Engineer: How does a small helical protein grip a surface where charged side chains mingle with nonpolar ones, and water competes for every polar group? The target is an addiction module antidote protein from an unclassified Bradyrhizobium.

Its sequence is: MTAPDPKDVLRSNPLKIADYLNEAFETDDLPKILAALKEALRAQNVSELSRRMGLRRDRLYKTFGGEIDPDFGRVLKLLEGLEVQITITPRKVRKPQALLKLGRPRKHPHEHK

The starting minibinder, 88 residues long, is: MDQLDEMEAVLDANEDRLTLEEIEVLLEEDNEYFFALYDMRLAFREAVKAGKLSPEQIAEFRRESKALEEQADALDERIMALEARRQQ

Backbone model:
């Protein structure tokens, strides 16, 4: 019953950080996204991260602690410090292929035999 | 005794003798405490929105949370000043 500490999984590990954040971003749920950013930050050596980013530690706590919505510029700075970046992909919501094909209703001719 | 009191006791007893590595450990504990405090305040705000707290409970939580944050802020400034002295 010795599960890895969540900090051990995410600390200084951009691949795991990206997987973790991507899962949250895919929900389109802002509270979940902000919580994930907080936990990814919390898993790091925050003092070393703040020095690398050129931001004060208290600014990081207040920006990402859950009390405010961080501005997007600060989100981008955090992601840079975590060594991950945003990539935009089309939504997985259905594409109305039938609408794109002008509602073609019939199938293939051999089904009418 | 809570975590802040323990950290203060460590500083009171050892401040002049702490190495930079030991100070970094204290900074990590300090950082973790702030995140835990913000988690607690978020949970508190959700409980208020859900109507789960009496006016007395709300007042008590706000008083205690403020006192803890003030203590943590003072401790944070003390640790940062110590770190700065060790780095020149």
């Amino acid at each position: 019953m010795t599960a890895p500490d969540p900090k051990d999984v995410l600390r200084s590990n951009p691949l795991k950080i990206a997987d973790y954040l991507n899962e949250a971003f895919e929900t389109d749920d802002l509270p979940k996204i902000l919580a994930a950013l907080k936990e990814a930050l919390r898993a790091q050596n925050v003092s070393e991260l703040s020095r690398r980013m050129g931001l004060r530690r208290d600014r990081l706590y207040k920006t990402f602690g859950g009390e405010i919505d961080p501005d997007f510029g600060r989100v981008l700075k955090l992601l840079e410090g975590l060594e991950v970046q945003i990539t935009i992909t089309p939504r997985k919501v259905r594409k109305p292929q039938a609408l794109l094909k002008l509602g073609r209703p019939r199938k293939h001719p051999h089904e009418h035999k | 005794m809570d975590q802040l009191d323990e950290m203060e006791a460590v500083l009171d007893a050892n401040e002049d003798r702490l190495t930079l590595e030991e100070i970094e450990v204290l900074l990590e504990e300090d950082n973790e405490y702030f995140f835990a405090l913000y988690d607690m305040r978020l949970a508190f705000r959700e409980a208020v929105k859900a109507g789960k707290l009496s006016p007395e409970q709300i007042a008590e939580f706000r008083r205690e949370s403020k006192a803890l944050e003030e203590q943590a802020d003072a401790l944070d400034e003390r640790i940062m000043a110590l770190e700065a002295r060790r780095q020149q």

Analyst: The structures and binding effects here all come from computation, not measurement. Each design makes substitutions in the template, meaning the best binder so far, and residues belong to the binder unless I call them the target's.

Engineer: I'll do the same. Take A72->E in helix 3. The starting binder has no reliable docked position, so the alanine has no contacts to go by. Is the variant predicted to be a stronger binder or a weaker one?

Analyst: A stronger one, and it becomes the template. E72 forms a salt bridge with target R57. That charge pairing, impossible for alanine, probably helps fix the binder in place.

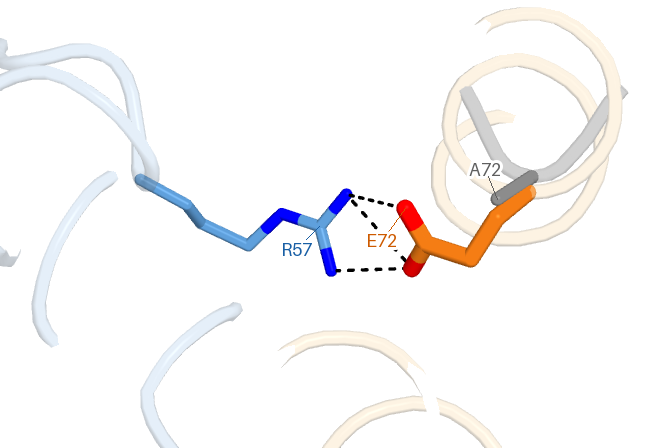
A72->E beside target R57, with the old binder overlaid on the new pose, the old side chain gray, the new one orange and target residues blue. In every panel, a dashed line is a polar contact in that particular model; the text goes by what most predictions agree on, which may be fewer bonds.

Engineer: M80 in helix 3 rests against target S47, E48 and R51. Does M80->E weaken predicted binding?

Analyst: Yes, greatly, and no dependable complex emerges. Although glutamate might pair with target R51, it probably loses methionine's nonpolar packing and brings a like charge near target E48.

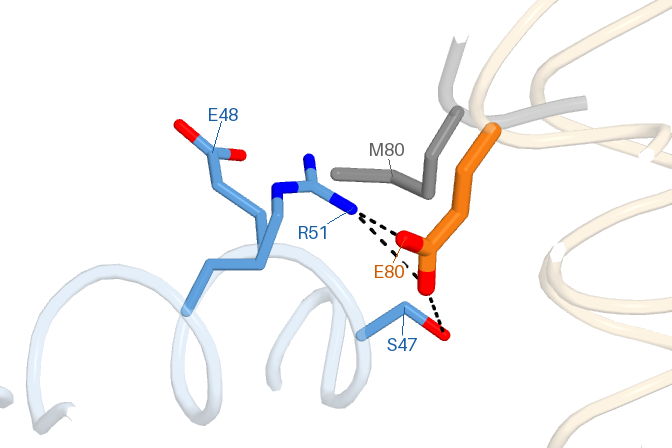
M80->E with target S47, E48 and R51.

Engineer: In helix 2, F34 contacts target R57, D58 and Y61, while F35 contacts target R42, V46 and Y61. Will the target be bound less tightly after F34->M + F35->Y?

Analyst: Yes, less tightly by prediction, with the binder's placement uncertain. Removing one ring or adding a hydroxyl to the other could disturb the packing, but the effects can't be separated.

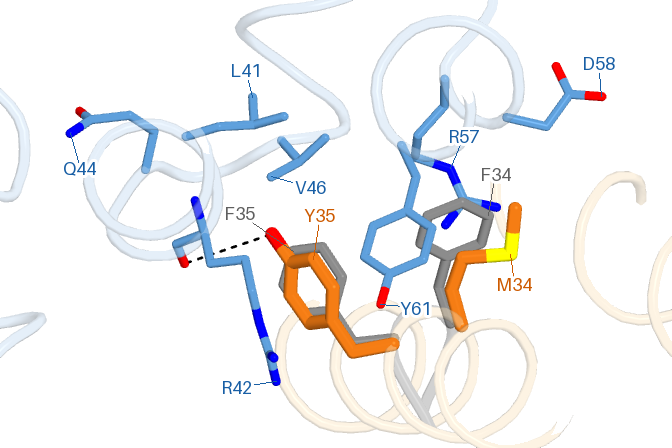
F34->M + F35->Y among target residues including R42, V46, R57 and Y61.

Engineer: Y38 in helix 2 lies against target Y61 and K62, hydrogen bonding to the latter's backbone and to target E67. D76 in helix 3 hydrogen bonds to target S47 and pairs with target R57. Classify the effect of Y38->D + D76->Q on binding.

Analyst: A large predicted decrease, leaving no trustworthy arrangement. An aromatic surface and a salt bridge partner disappear together, and either loss could matter.

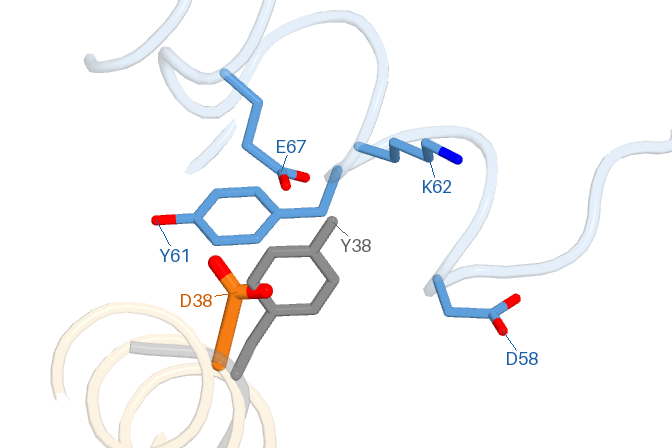
Y38->D overlaid on the earlier pose, with target D58, Y61, K62 and E67.

Engineer: In helix 2, N31 hydrogen bonds to target N45 and S47 and touches target V46, while R41 has no lasting partner. Could N31->F + R41->K boost binding?

Analyst: No, modelled binding falls sharply and the docking becomes uncertain. I suspect the bulky ring, which cannot replace the amide's hydrogen bonds, though its effect isn't isolated.

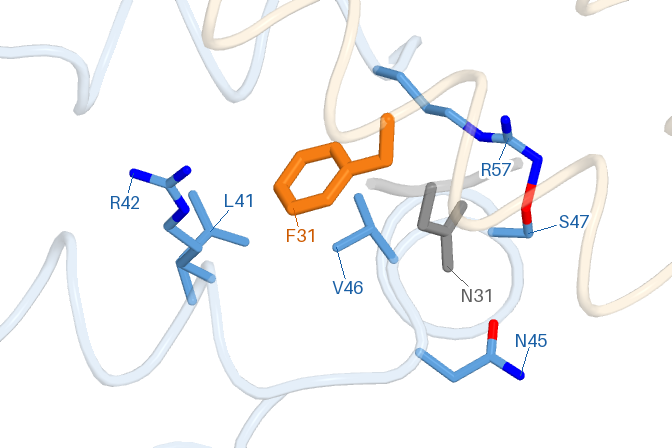
N31->F with target residues including N45, V46 and S47.

Engineer: E72->Y replaces the glutamate paired with target R57. Does this design gain or lose affinity against the template?

Analyst: It loses a great deal of predicted affinity and has no clear bound position. Tyrosine can stack against arginine, but both it and alanine trail glutamate here, suggesting that the negative charge is what counts.

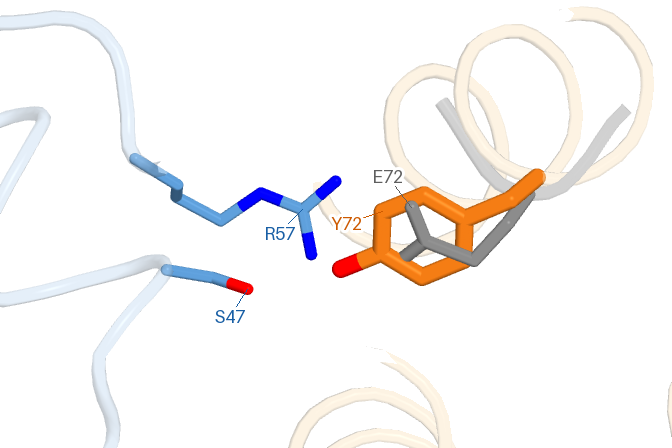
E72->Y superimposed on the earlier pose, with target S47 and R57.

Engineer: F34->L + D39->E changes the ring against target R57, D58 and Y61, and the helix 2 aspartate paired with target R42. Which describes it better, stronger or weaker?

Analyst: Far weaker in the prediction, with no settled interface. Leucine stays nonpolar and glutamate stays acidic, so shape or reach probably matters at one or both positions.

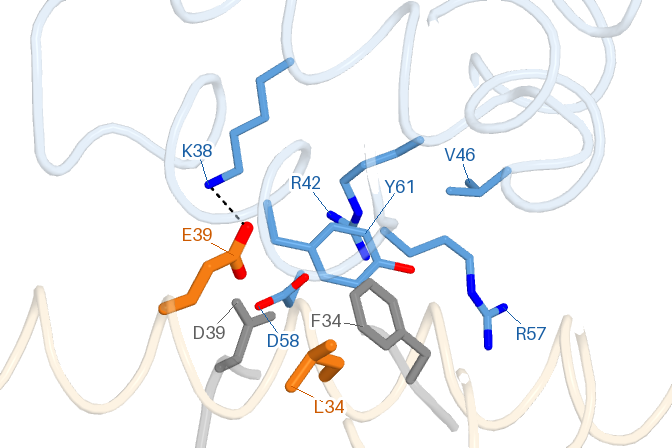
F34->L + D39->E with target residues including R42, R57, D58 and Y61.

Engineer: N31 bonds to target N45 and S47, and D73 in helix 3 forms a salt bridge with target R57. Does N31->L + D73->W make a weaker binder?

Analyst: Yes, a much weaker one is predicted, and its contacts can't be assigned. Leucine is about asparagine's size but lacks its polar end, and tryptophan swaps charge for bulk. Either could be responsible.

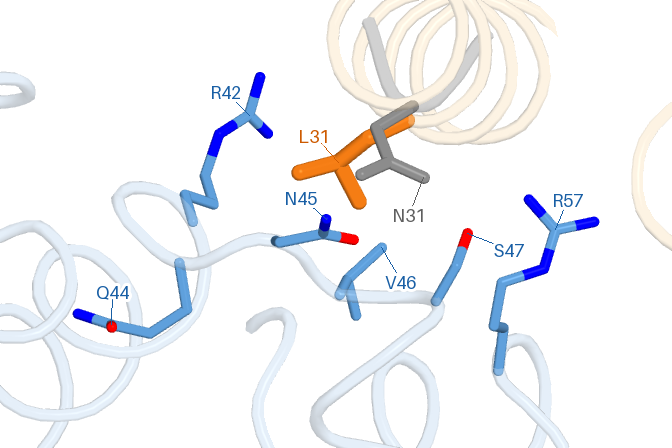
N31->L overlaid on the earlier pose, with target residues including N45, V46 and S47.

Engineer: E72 pairs with target R57, and M80 covers target S47, E48 and R51. Will the grip loosen after E72->A + M80->F?

Analyst: Yes, it is expected to loosen, and the binder has no definite placement. Undoing the helpful glutamate could explain that, so phenylalanine's own effect is unknown. The template still carries only A72->E.

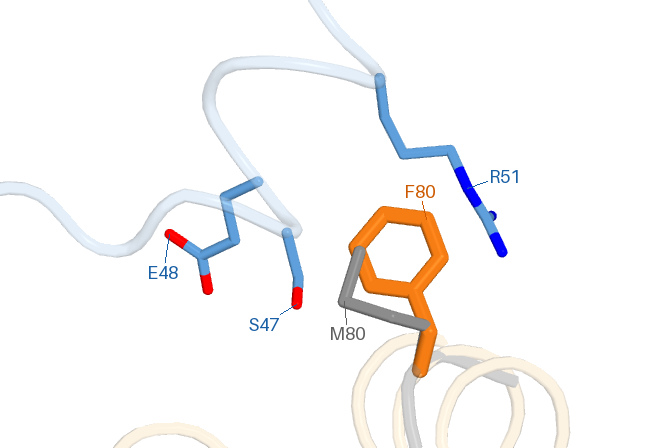
M80->F placed on the earlier pose, with target S47, E48 and R51.

Engineer: E83 in helix 3 sits close to target E48. With E83->R, is binding increased, decreased or unchanged?

Analyst: Greatly increased, by prediction, and this becomes the template. R83 lies against target E48 and forms a salt bridge with it, probably turning repulsion into attraction. Elsewhere, D76 gains a bridge to target R51, Y38 bonds to the backbone of target Y61, and R45 meets target E67, while L27 leaves target S47.

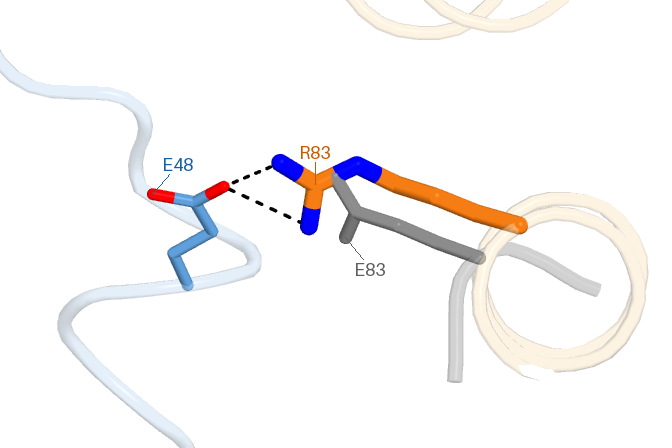
E83->R beside target E48.

Engineer: R41 still has no consistent contact with the target. Could R41->Y strengthen binding?

Analyst: No, computed binding stays about level, so the template is kept. Y41 only grazes target E67. D39 gains a hydrogen bond to target Y61, but the new Y38 and R45 contacts are lost. Position 41 seems peripheral.

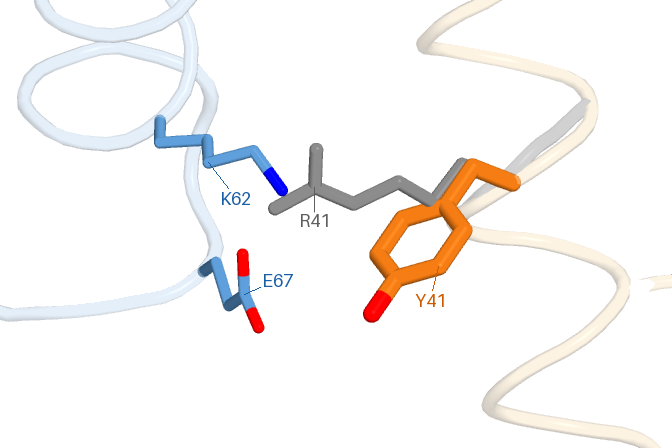
R41->Y with target K62 and E67.

Engineer: F34 now nestles among target V46, R57, D58 and Y61. Does F34->S gain or lose affinity?

Analyst: It loses predicted affinity. S34 hydrogen bonds to target R57 and Y61 and still touches the latter. F35 picks up target L41, and D39 switches its salt bridge from target R42 to target K38. The new polar bonds apparently cannot repay the loss of the ring's broad surface.

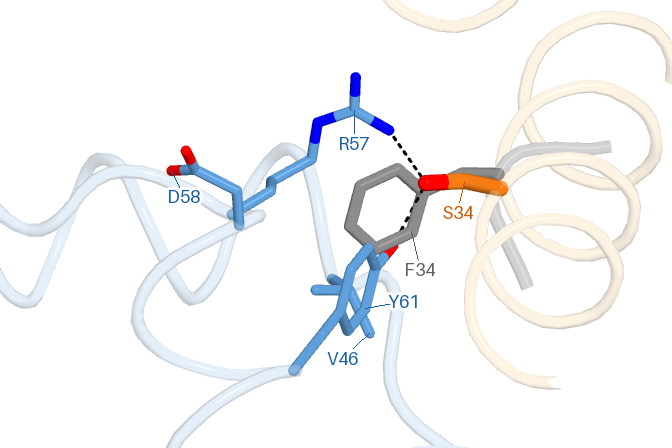
F34->S with target V46, R57, D58 and Y61.

Engineer: F34->Y + D39->G alters that same ring and removes the acid paired with target R42. Is it stronger or weaker than the template?

Analyst: Much weaker, as modelled, with no reliable bound structure. The hydroxyl may fit poorly, while glycine gives up the salt bridge and may destabilize helix 2. Neither can be blamed alone.

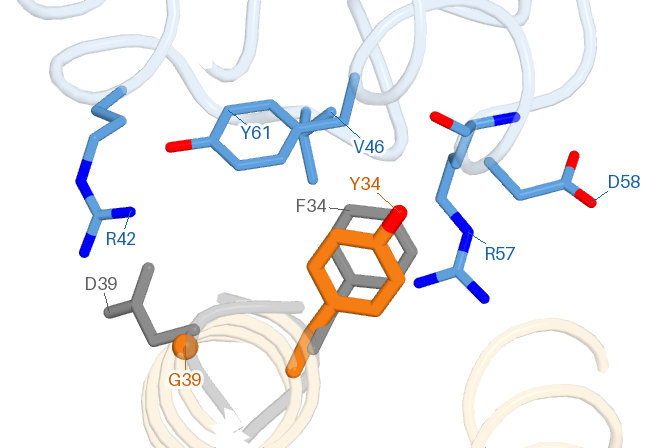
F34->Y + D39->G overlaid on the earlier pose, with target R42, V46, R57, D58 and Y61.

Engineer: Y38 touches target Y61, K62 and G65, and hydrogen bonds to target E67 and the backbone of target Y61. Does Y38->D alone weaken the binder?

Analyst: Yes, the predicted loss is large. D38 keeps only its contact with target Y61. Aspartate is probably too short to span this patch, and its charge may be unwelcome near target E67. This substitution could account for the earlier paired result, leaving the effect of D76->Q open.

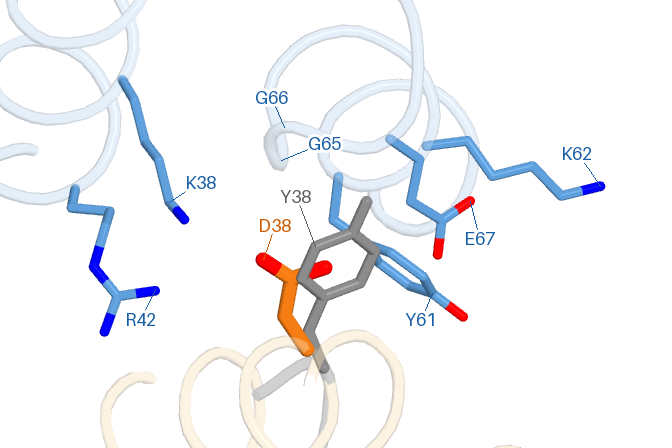
Y38->D with target residues including Y61, K62, G65 and E67.

Engineer: F35 leans on target R42, V46 and Y61, and D39 pairs with that same arginine. Will the target be held less tightly after F35->P + D39->N?

Analyst: Yes, that is the prediction. P35 touches only target Y61, and N39 finds no steady partner. E32 also loses its bridge to target K7, and R45 its contact with target E67. Reduced packing, lost charge and proline's strain on the helix may all contribute.

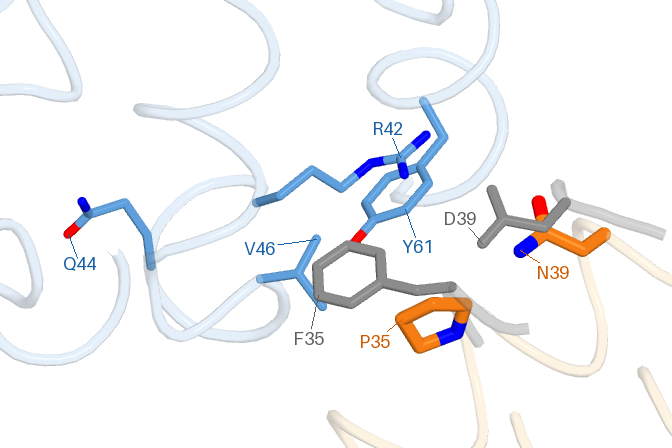
F35->P + D39->N with target R42, Q44, V46 and Y61.

Engineer: In helix 2, R41 has no regular partner and L42 rests on target E67. How would you classify binding after R41->H + L42->Q?

Analyst: Increased in the prediction, so both substitutions enter the template. H41 stays unengaged and Q42 still rests on target E67. D39 gains a hydrogen bond to target Y61. Y38 shifts its packing from target K62 to target D58 and loses its bond to the target Y61 backbone, while R45 leaves target E67. An amide may suit this polar edge better than leucine, but histidine's share is unknown.

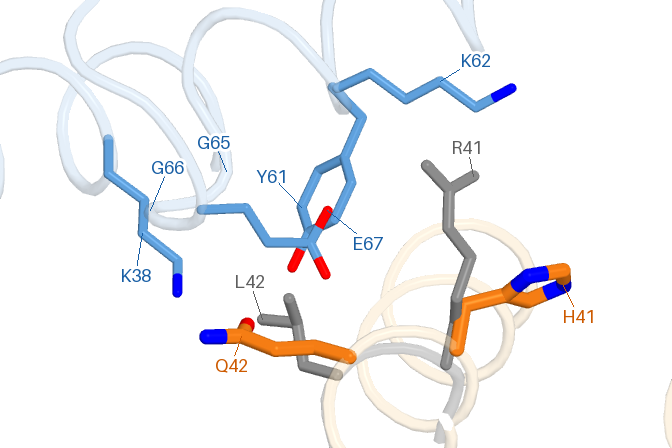
R41->H + L42->Q with target residues including Y61, G65 and E67.

Engineer: Neither Q3 in helix 1 nor Q71 in helix 3 keeps contact with the target. Could Q3->E + Q71->R boost binding?

Analyst: Yes, predicted binding rises, and both are carried forward. Neither new side chain engages the target steadily, so the contacts don't explain the gain.

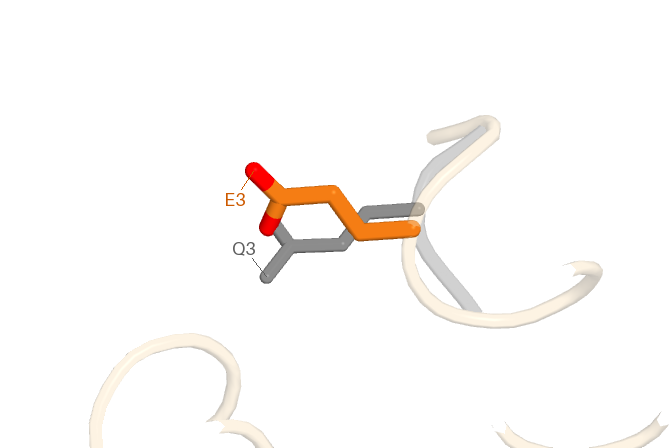
Q3->E, with no target residue near enough to be drawn.

Engineer: D73 forms a salt bridge with target R57. Is affinity gained or lost with D73->K?

Analyst: Computed affinity is lost, and the template stays. K73 only brushes target R57, probably because like charges now face each other. E77 loses its bridge to target R51, M80 leaves target E48, and N31 trades a hydrogen bond to the target V46 backbone for one to target N45.

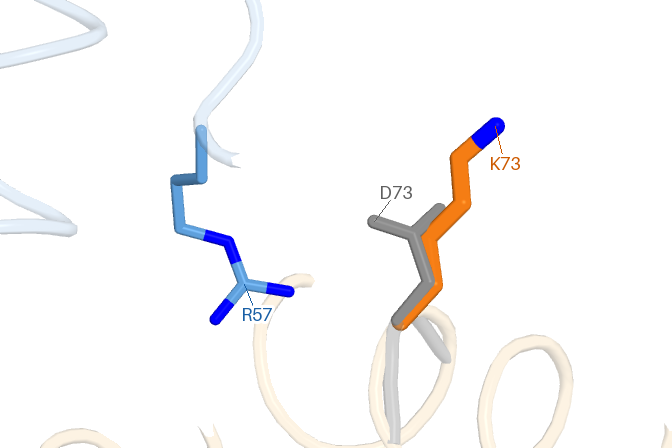
D73->K beside target R57.

Engineer: Which design is best overall?

Analyst: The one carrying Q3->E + R41->H + L42->Q + Q71->R + A72->E + E83->R. It is predicted to bind far better than the start, with a well-defined interface.

Its sequence is: MDELDEMEAVLDANEDRLTLEEIEVLLEEDNEYFFALYDMHQAFREAVKAGKLSPEQIAEFRRESKALEEREDALDERIMALRARRQQ

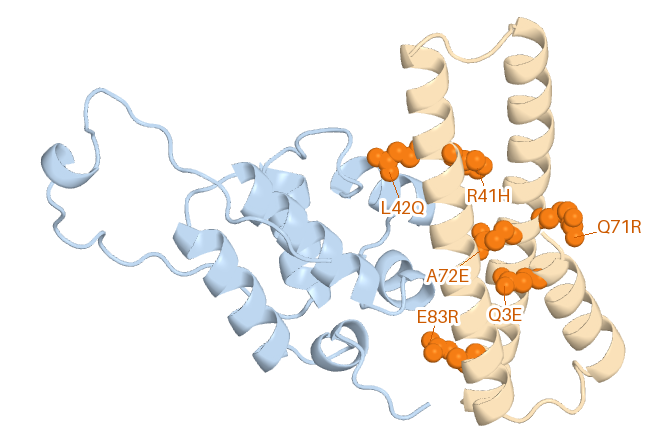
The whole final complex, with the target pale blue, the binder pale orange and side chains that differ from the start as orange spheres.

Engineer: What does this target want from a binder?

Analyst: On helix 3, the predictions favor matched charges: acidic E72, D73 and D76 around target R57, D76 and E77 against target R51, and positive R83 facing target E48. Single substitutions support the charges at 72, 73 and 83, and favor nonpolar methionine over an acid at 80.

On helix 2, they favor aromatic F34, F35 and Y38 around target Y61, with the clearest evidence at 34 and 38. Polar residues flank those rings: N31 bonds to target S47 and the nearby backbone, D39 pairs with target R42, and Q42 bonds to target Y61 and the backbone of target G65. Those preferences are less certain because they come from paired substitutions.

The predictions argue against putting like charges beside target R57 or E48, or shrinking the central rings to small polar side chains. More tentatively, they discourage nonpolar replacements for N31, and proline or glycine within helix 2.